Substitutions in an antibody Fv modelled against a DUF357 domain-containing protein

Target, a DUF357 domain-containing protein or one domain of it: MNQRERIEKDLTMFEERLEKIDLSRASKIVFIAVAMAKQYHSDAKYYLEKKDYFTAFGCINYAHGLLDAHLKIKNKKEKKKKG

Starting antibody Fv: VH: QVQLQQSGPEVVKPGASVKMSCKASGYTFTSYLMHWVRQKPGQGLDWIGYISASSGRTDYDEKFKGKATLTSDTSTSTAYMELSSLRSEDTAVYYCARSLFPYSPSAILAYWGQGTLVTVSS VL: DIVMTQSPDSLAVSLGERVTMNCKSSQSLYSSFIGMDYLAWYQQKPGQSPKLLIYWAFIRASGVPDRFSGSGSGTDFTLTISSVQAEDVAVYYCQQTHYTGTFGGGTKLEIK

In silico complex, binder last:
Amino acid sequence: MNQRERIEKDLTMFEERLEKIDLSRASKIVFIAVAMAKQYHSDAKYYLEKKDYFTAFGCINYAHGLLDAHLKIKNKKEKKKKG
Amino acid sequence: QVQLQQSGPEVVKPGASVKMSCKASGYTFTSYLMHWVRQKPGQGLDWIGYISASSGRTDYDEKFKGKATLTSDTSTSTAYMELSSLRSEDTAVYYCARSLFPYSPSAILAYWGQGTLVTVSS
Amino acid sequence: DIVMTQSPDSLAVSLGERVTMNCKSSQSLYSSFIGMDYLAWYQQKPGQSPKLLIYWAFIRASGVPDRFSGSGSGTDFTLTISSVQAEDVAVYYCQQTHYTGTFGGGTKLEIK
């Protein structure tokens, strides 16, 4: 798998992960963090088009990392609930 | 603690070139884009372009292509802009400004230098 | 080529008054994907460099007082100062941020 193909897979994986996230009760901080993740997804596409694969890969991994942090916070809140 | 220190004022004659500097401190220089903005006396802000400190990639507004050249030196955390073939209309304050988000080409300009006045007079 | 148009060119208000100023873009700045508009506002006080006030149309930058707020979407945006202070004398610029950085012409705010 070449660098472009790897980045395209990571972009698609981000979109699929995003579809599974429920933001209906998200705090303002979480909403902004997810907007940042989406911005980095768009930035990765920008750099991919310019064939700057190193920067594109960094951007999409950062986008995934922001989603990971959100999911970790959500899982912690669900464990604290008594229900 | 982010600081952008620009070089001092320049007085030059028409047809000359000038190269100004923007020394960055208080952050990881290679993680952000540096943008440049012109402000003519009594006028608004004109976006010139950016340089990526990590890759050296540049992008320019169309009206500055061939006029401005952006470079950087990562060993000194310094961005440079060279303006060529100066005319009286190029008299302005020139700002460097750092983007808000690391690596992002989104032109949200969070930190600004103090500006470098370039005066072109005959 | 995105054109950013601000109105009015200047205005004067009394201390404590509410001020609104407008910014229009020739193209929509809204991203349905991120759910935000690519619009920023800057303040430039006399003799000073510009200062970022607001990005994504309504997110206040760090350290910006709550009396500053942004609103609008698509092509029409508003900066509001809820209660003008003496230190708010400045020119205010809007800017599209994706990815060319085009500024509006500015709105000059004065105190009567």
């Amino acid at each position: 798998m070449n660098q472009r193909e790897r980045i395209e897979k990571d972009l698609t994986m981000f979109e699929e992960r995003l579809e599974k996230i429920d933001l209906s009760r998200a705090s303002k901080i979480v909403f902004i963090a997810v907007a940042m993740a989406k911005q980095y997804h768009s930035d990765a596409k920008y750099y991919l088009e310019k064939k700057d694969y190193f920067t594109a890969f960094g951007c999409i991994n950062y986008a995934h990392g922001l989603l990971d942090a959100h999911l970790k916070i959500k899982n912690k809140k669900e464990k604290k609930k008594k229900g | 603690q982010v600081q952008l220190q620009q070089s001092g004022p320049e007085v030059v004659k028409p047809g000359a070139s000038v190269k100004m500097s923007c020394k960055a401190s208080g952050y990881t220089f290679t993680s952000y884009l540096m943008h440049w903005v012109r402000q003519k006396p009594g006028q608004g802000l004109d976006w010139i372009g950016y340089i990526s400190a990590s890759s050296g990639r540049t992008d320019y507004d169309e009206k500055f292509k061939g006029k401005a050249t952006l470079t950087s030196d990562t060993s000194t955390s310094t961005a440079y802009m060279e303006l060529s073939s100066l005319r009286s209309e190029d008299t302005a304050v020139y700002y460097c400004a750092r983007s808000l988000f690391p690596y992002s080409p989104s032109a949200i300009l969070a930190y600004w230098g103090q500006g470098t006045l370039v005066t072109v007079s005959s | 080529d995105i054109v950013m148009t601000q109105s009015p060119d200047s205005l004067a208000v009394s201390l404590g008054e509410r001020v609104t100023m407008n910014c229009k873009s020739s193209q929509s700045l809204y991203s349905s994907f991120i759910g935000m508009d690519y619009l920023a506002w800057y303040q430039q006080k006399p003799g000073q460099s510009p200062k970022l006030l607001i990005y994504w149309a309504f997110i206040r930058a760090s350290g910006v007082p709550d009396r500053f707020s942004g609103s609008g979407s698509g092509t029409d945006f508003t900066l509001t100062i809820s209660s003008v202070q003496a230190e708010d004398v400045a020119v205010y610029y809007c800017q599209q941020t994706h990815y060319t950085g085009t500024f509006g012409g500015g709105t000059k705010l004065e105190i009567k």

The site was a mostly helical surface of the target. The heavy chain lay against target M36, Y40, D43, Y46, Y47 and K50 and reached the loop residue D52. The light chain covered target F14, L18 and a stretch from F31 to H41, and also met D43 and Y46. Every structure and binding outcome described here was predicted by computation, and none was measured.

Residues are numbered sequentially along each chain shown, rather than by an antibody scheme. Binder residues are marked heavy or light, and all others belong to the target. Each variant was made from the running best, initially the starting design, and compared with it.

The first substitution, heavy R57L in CDR-H2, replaced an arginine that formed a salt bridge with target D52, hydrogen-bonded to the K50 backbone and lay against both residues. Predicted binding was stronger, and the variant became the running best. The leucine rested against Y47 and K50, while new hydrogen bonds joined heavy S55 to D52 and light Y38 to Q39. An uncharged side chain may suit the neighbourhood of the positive K50, particularly when D52 can find another partner.

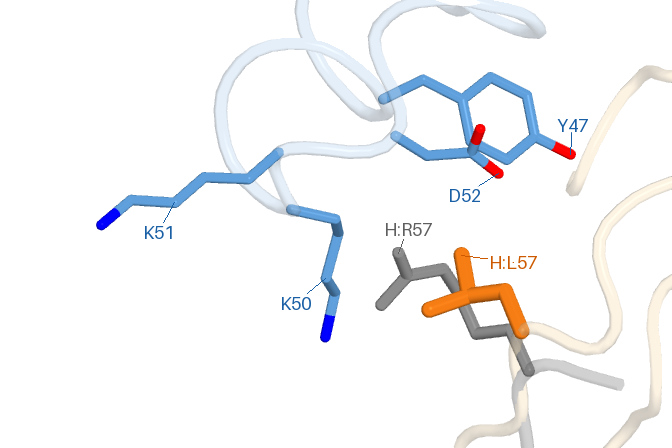
Heavy R57L beside target Y47, K50 and D52, with the old side chain in gray, the new one in orange and target residues in blue. Each close-up shows one of several predicted models, with close polar atoms joined by dashes; the text follows the consensus of the predictions, so the two can differ.

The next variant combined heavy L33M, heavy F101Y and light F33G. Heavy L33 had grazed target Y47, and heavy F101 had contacted target M36. Light F33, in CDR-L1, had nestled among F14, L18, K38 and H41, its backbone hydrogen-bonded to K38. The result was a large predicted loss. The methionine met Y47 and the tyrosine kept the M36 contact, but the glycine scarcely reached K38. Removal of the aromatic ring was the likeliest cause, although the substitutions were not separated.

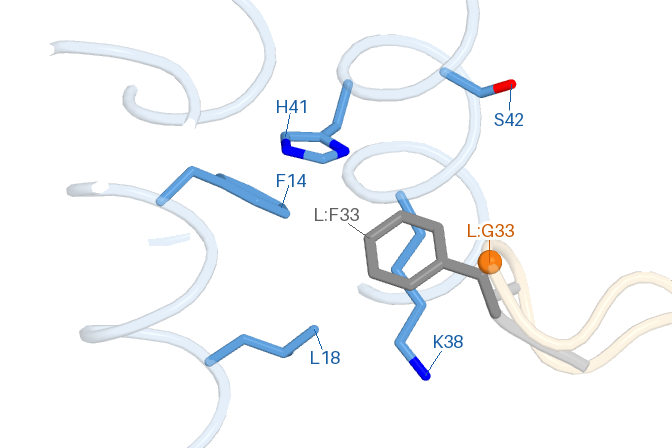
Light F33G with target F14, L18, K38 and H41.

Light F33Y added a hydroxyl to the same ring, which lay against target F14, L18, K38 and H41. Predicted binding was essentially unchanged, and the phenylalanine stayed. The tyrosine gained a hydrogen bond to H41, lost F14 and kept the other contacts, suggesting a roughly even trade.

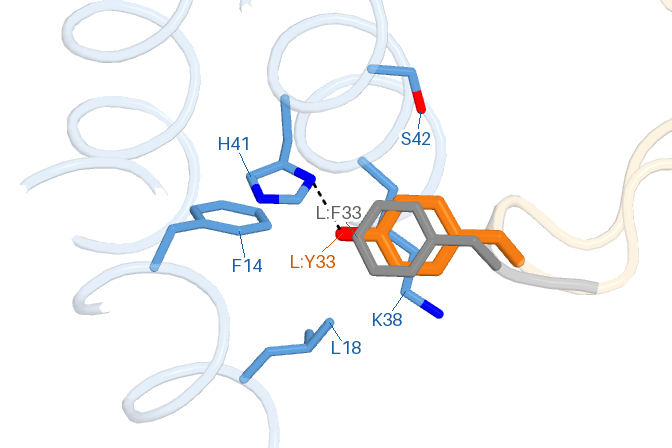
Light F33Y with target F14, L18, K38 and H41.

Heavy Y50V, heavy D59L and light Y99R were made together. In CDR-H2, heavy Y50 had leaned on target Y46 and hydrogen-bonded to it, and heavy D59 had formed a salt bridge with K50. Light Y99, in CDR-L3, had contacted D43 and Y46 and hydrogen-bonded to S42 and D43. The modelled interaction got weaker. The valine made no lasting contact, the leucine only brushed Y46, and the arginine retained Y46 alone, although heavy L57 now reached D52. Losing both tyrosines probably cost packing and polar contacts that the replacements could not supply.

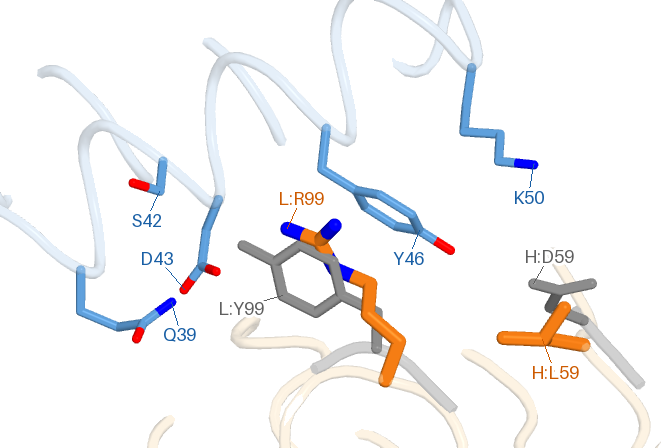
Light Y99R and heavy D59L near target S42, D43, Y46 and K50.

Light F33I put a branched aliphatic side chain in place of the ring that touched target F14, L18, K38 and H41. This variant was inferior by the score. The isoleucine made only glancing contact with K38, and light Y99 lost its packing against D43 and its bonds to the S42 and D43 backbone, while heavy P102 gained contact with Y62. Hydrophobicity alone seemed insufficient here, and the reach and flat shape of a ring probably mattered.

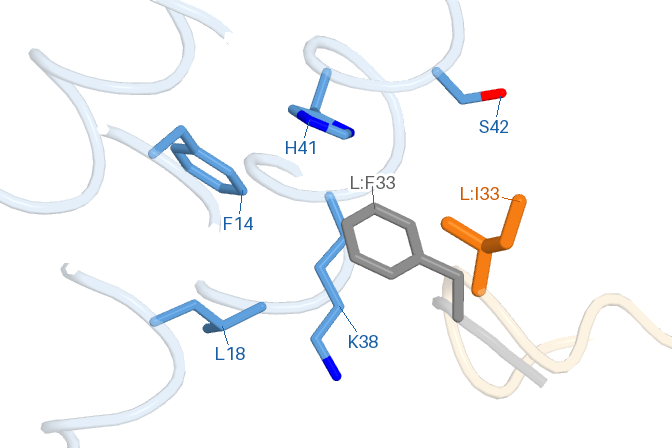
Light F33I with target F14, L18, K38 and H41.

Heavy D59R reversed the charge of the aspartate paired with target K50. The predicted effect was neutral, and the substitution was not kept. The arginine hydrogen-bonded to Y46 instead, so either the salt bridge contributed little or the new bond made up for it.

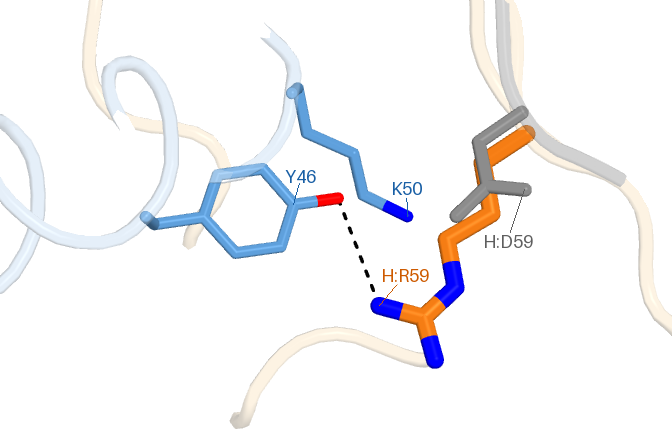
Heavy D59R beside target Y46 and K50.

Another variant joined heavy P105V, light I34Q and light W56V. Heavy P105, in CDR-H3, had sat against target D43, Y46 and Y47, light I34 against K38, and light W56, in CDR-L2, across A35, M36 and Q39. Predicted binding was far weaker. Heavy V105 stayed near the proline's partners and light Q34 added hydrogen bonds to K38 and Q39, but light V56 had no stable contact. Heavy D59 also lost its salt bridge, light F33 its packing against K38, and light M36 its contact with F31. Loss of the broad tryptophan surface or the rigid proline may have outweighed the new bonds.

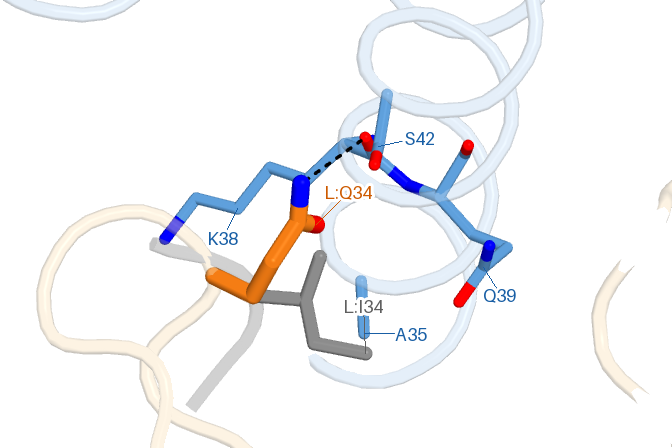
Light I34Q with target A35, K38 and Q39.

Heavy Y103L, light F33Y and light I34V were then introduced together. Heavy Y103, in CDR-H3, had engaged target Y47 through a backbone hydrogen bond, light F33 had covered F14, L18, K38 and H41, and light I34 had touched K38. The combination gave a predicted gain and was carried forward as the running best. Heavy L103 kept the backbone bond and settled against G58, C59 and Y62. Light V34 contacted A35, K38 and Q39, and light Y33 again exchanged F14 for a hydrogen bond to H41, while light Y99 lost its bond to S42. Because light F33Y alone had been neutral, better packing by one or both aliphatic residues was a plausible explanation.

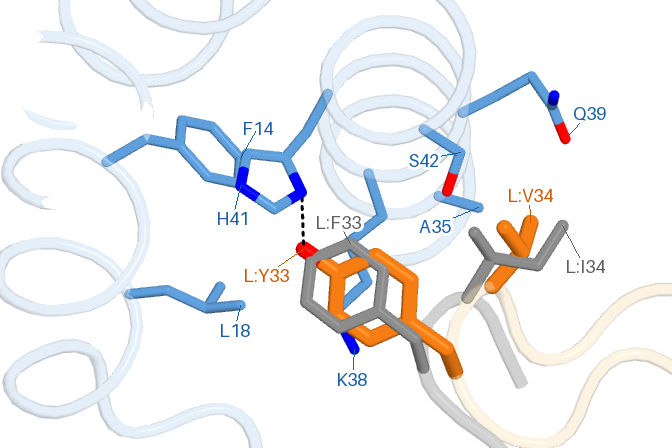
Light F33Y and light I34V among target L18, A35, K38, Q39 and H41.

Heavy S52N lengthened a CDR-H2 serine that just reached target T55. The modelled interaction was about as strong as before, and the running best stood. The asparagine hydrogen-bonded to D52 and T55, but such bonds may do little more than replace those that polar groups already make with water.

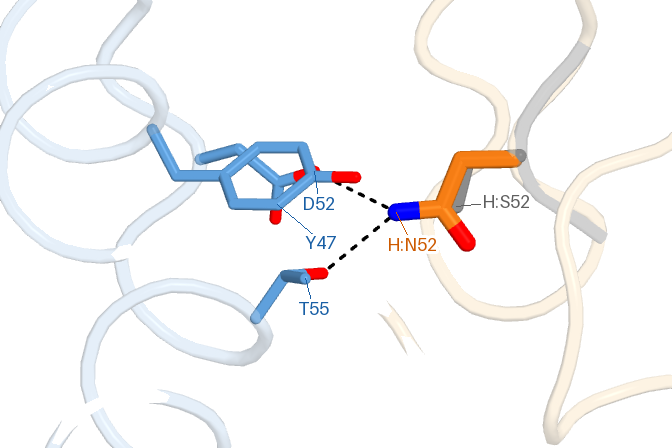
Heavy S52N near target Y47, D52 and T55.

Heavy S54A, heavy S106T and light D37N altered residues with little hold on the target. Heavy S54 had skimmed T55, heavy S106 had skimmed Q39 and D43, and light D37 had no consistent partner. There was no clear predicted gain or loss, and none was retained. Only the threonine made firm contact, with Q39, while light Y99 lost its packing against D43. These small changes may have cancelled.

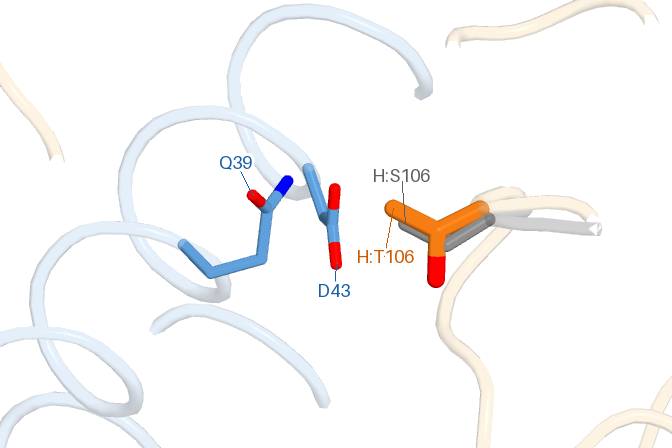
Heavy S106T beside target Q39 and D43.

Heavy L103T placed a smaller, polar residue where leucine met target G58, C59 and Y62 and bonded through its backbone to Y47. Predicted binding held level, and the leucine remained. The threonine preserved only the backbone bond and the C59 contact, which suggested that packing against G58 and Y62 was dispensable at this position.

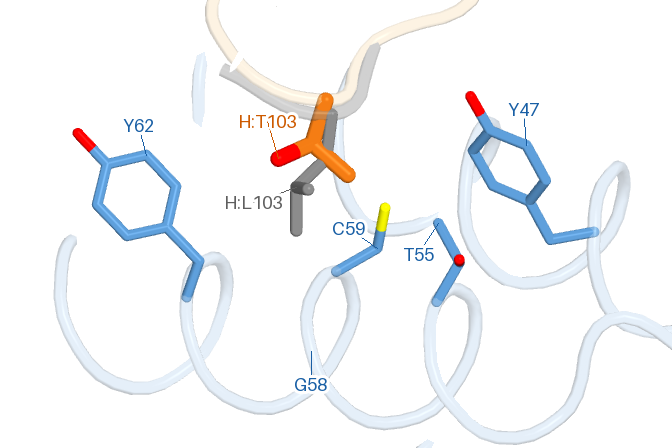
Heavy L103T with target Y47, G58, C59 and Y62.

Heavy L57I moved the branch point of the side chain lying against target Y47 and K50. The variant was comparable by the score and was not adopted. The isoleucine contacted D52 instead, consistent with the idea that an uncharged aliphatic residue mattered more here than its exact partners.

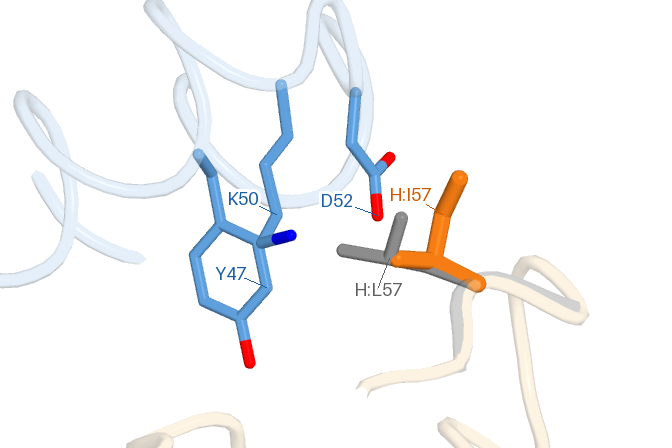
Heavy L57I near target Y47, K50 and D52.

Heavy L57W, light Y33I and light Y99W were tested in combination. Heavy L57 had touched target Y47 and K50, and light Y33 had engaged L18, K38 and H41. Light Y99 had hydrogen-bonded to Q39 and D43 and rested against D43 and Y46. The predicted effect was strongly negative. Heavy W57 contacted K50 and bonded to D52, but light I33 hardly met K38 and light W99 kept only Y46. Isoleucine at light position 33 had been unfavorable alone and probably contributed again, perhaps compounded by the loss of the light Y99 hydrogen bonds.

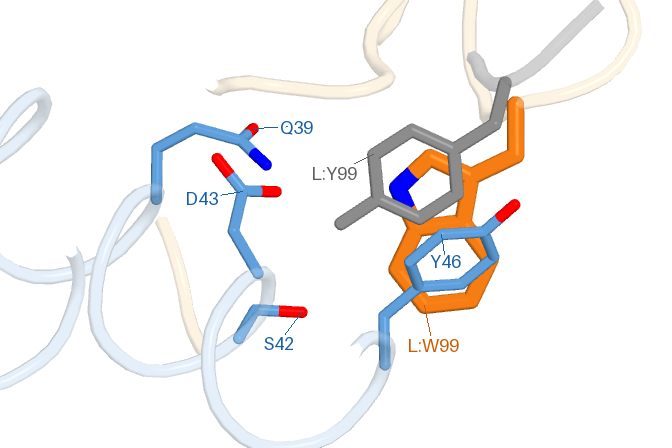
Light Y99W with target Q39, D43 and Y46.

Heavy P102D replaced a CDR-H3 proline that lay against target Y62 and bonded through its backbone to Y40. Predicted binding changed little, so the proline stayed. The aspartate kept both contacts and added a hydrogen bond to Y62, whose benefit may have been offset by the cost of partly burying a charge.

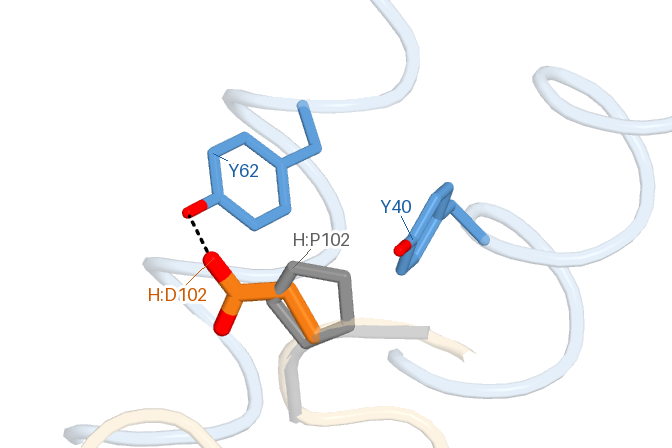
Heavy P102D beside target Y40 and Y62.

Heavy S104H enlarged a CDR-H3 serine that hydrogen-bonded to target D43. The modelled interaction got neither clearly stronger nor weaker, and the serine was retained. The histidine preserved that bond and pressed against Q39 and D43, while light Y99 regained its bond to S42 but lost packing against D43. The position apparently had room for a larger hydrogen-bond donor without profiting from it.

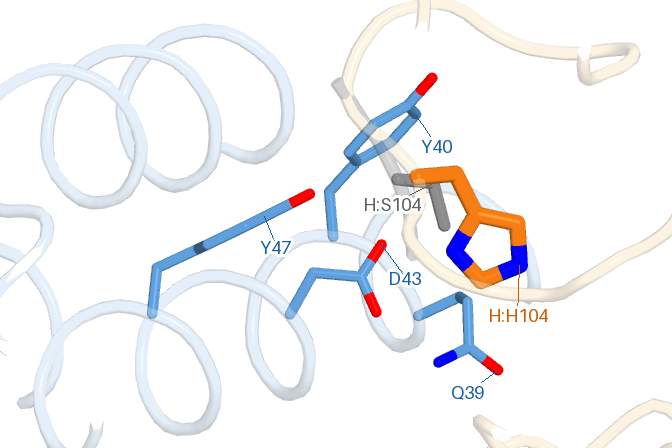
Heavy S104H among target Q39, Y40, D43 and Y47.

The best design overall carried heavy R57L, heavy Y103L, light F33Y and light I34V. It was superior to the starting design by the score, and its interface was predicted with confidence.

Final design: VH: QVQLQQSGPEVVKPGASVKMSCKASGYTFTSYLMHWVRQKPGQGLDWIGYISASSGLTDYDEKFKGKATLTSDTSTSTAYMELSSLRSEDTAVYYCARSLFPLSPSAILAYWGQGTLVTVSS VL: DIVMTQSPDSLAVSLGERVTMNCKSSQSLYSSYVGMDYLAWYQQKPGQSPKLLIYWAFIRASGVPDRFSGSGSGTDFTLTISSVQAEDVAVYYCQQTHYTGTFGGGTKLEIK

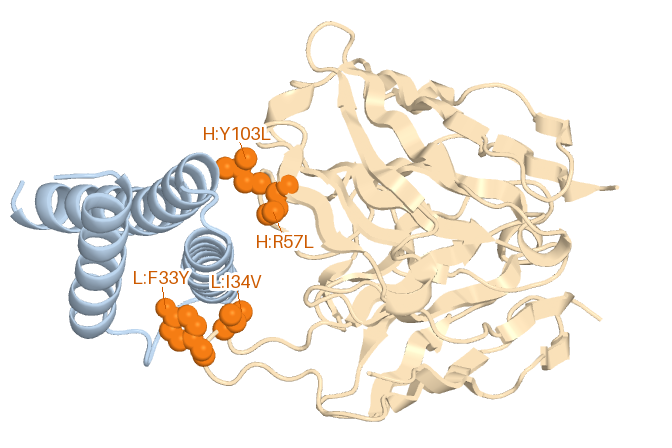
The whole final complex, with the target in pale blue, the binder in pale orange and the side chains that differ from the start as orange spheres.

On the light chain, the predictions favored an aromatic residue, phenylalanine or tyrosine, at position 33 against target L18, K38 and H41. They also favored keeping light W56 across A35, M36 and Q39, light Y99 at Q39, D43 and Y46, and heavy Y50 at Y46, with a compact valine at light position 34, although that evidence came from combined substitutions. Light M36 and light I59 supplied hydrophobic contact around target I32, and light Y38 bonded to Q39, but these were never varied.

On the heavy chain, the predictions favored leucine or isoleucine over arginine at position 57, near target K50. CDR-H3 carried much of the interface: a ring at heavy position 101 against target M36, backbone bonds from heavy positions 102 and 103 to Y40 and Y47, a donor for D43 at heavy position 104, and heavy P105 against D43, Y46 and Y47. Leucine and threonine served similarly at heavy position 103, both reaching C59. The changes to avoid were removing the ring at light position 33 and, less certainly, replacing light W56, light Y99, heavy Y50 or heavy P105. Extra hydrogen bonds alone brought no clear predicted gain.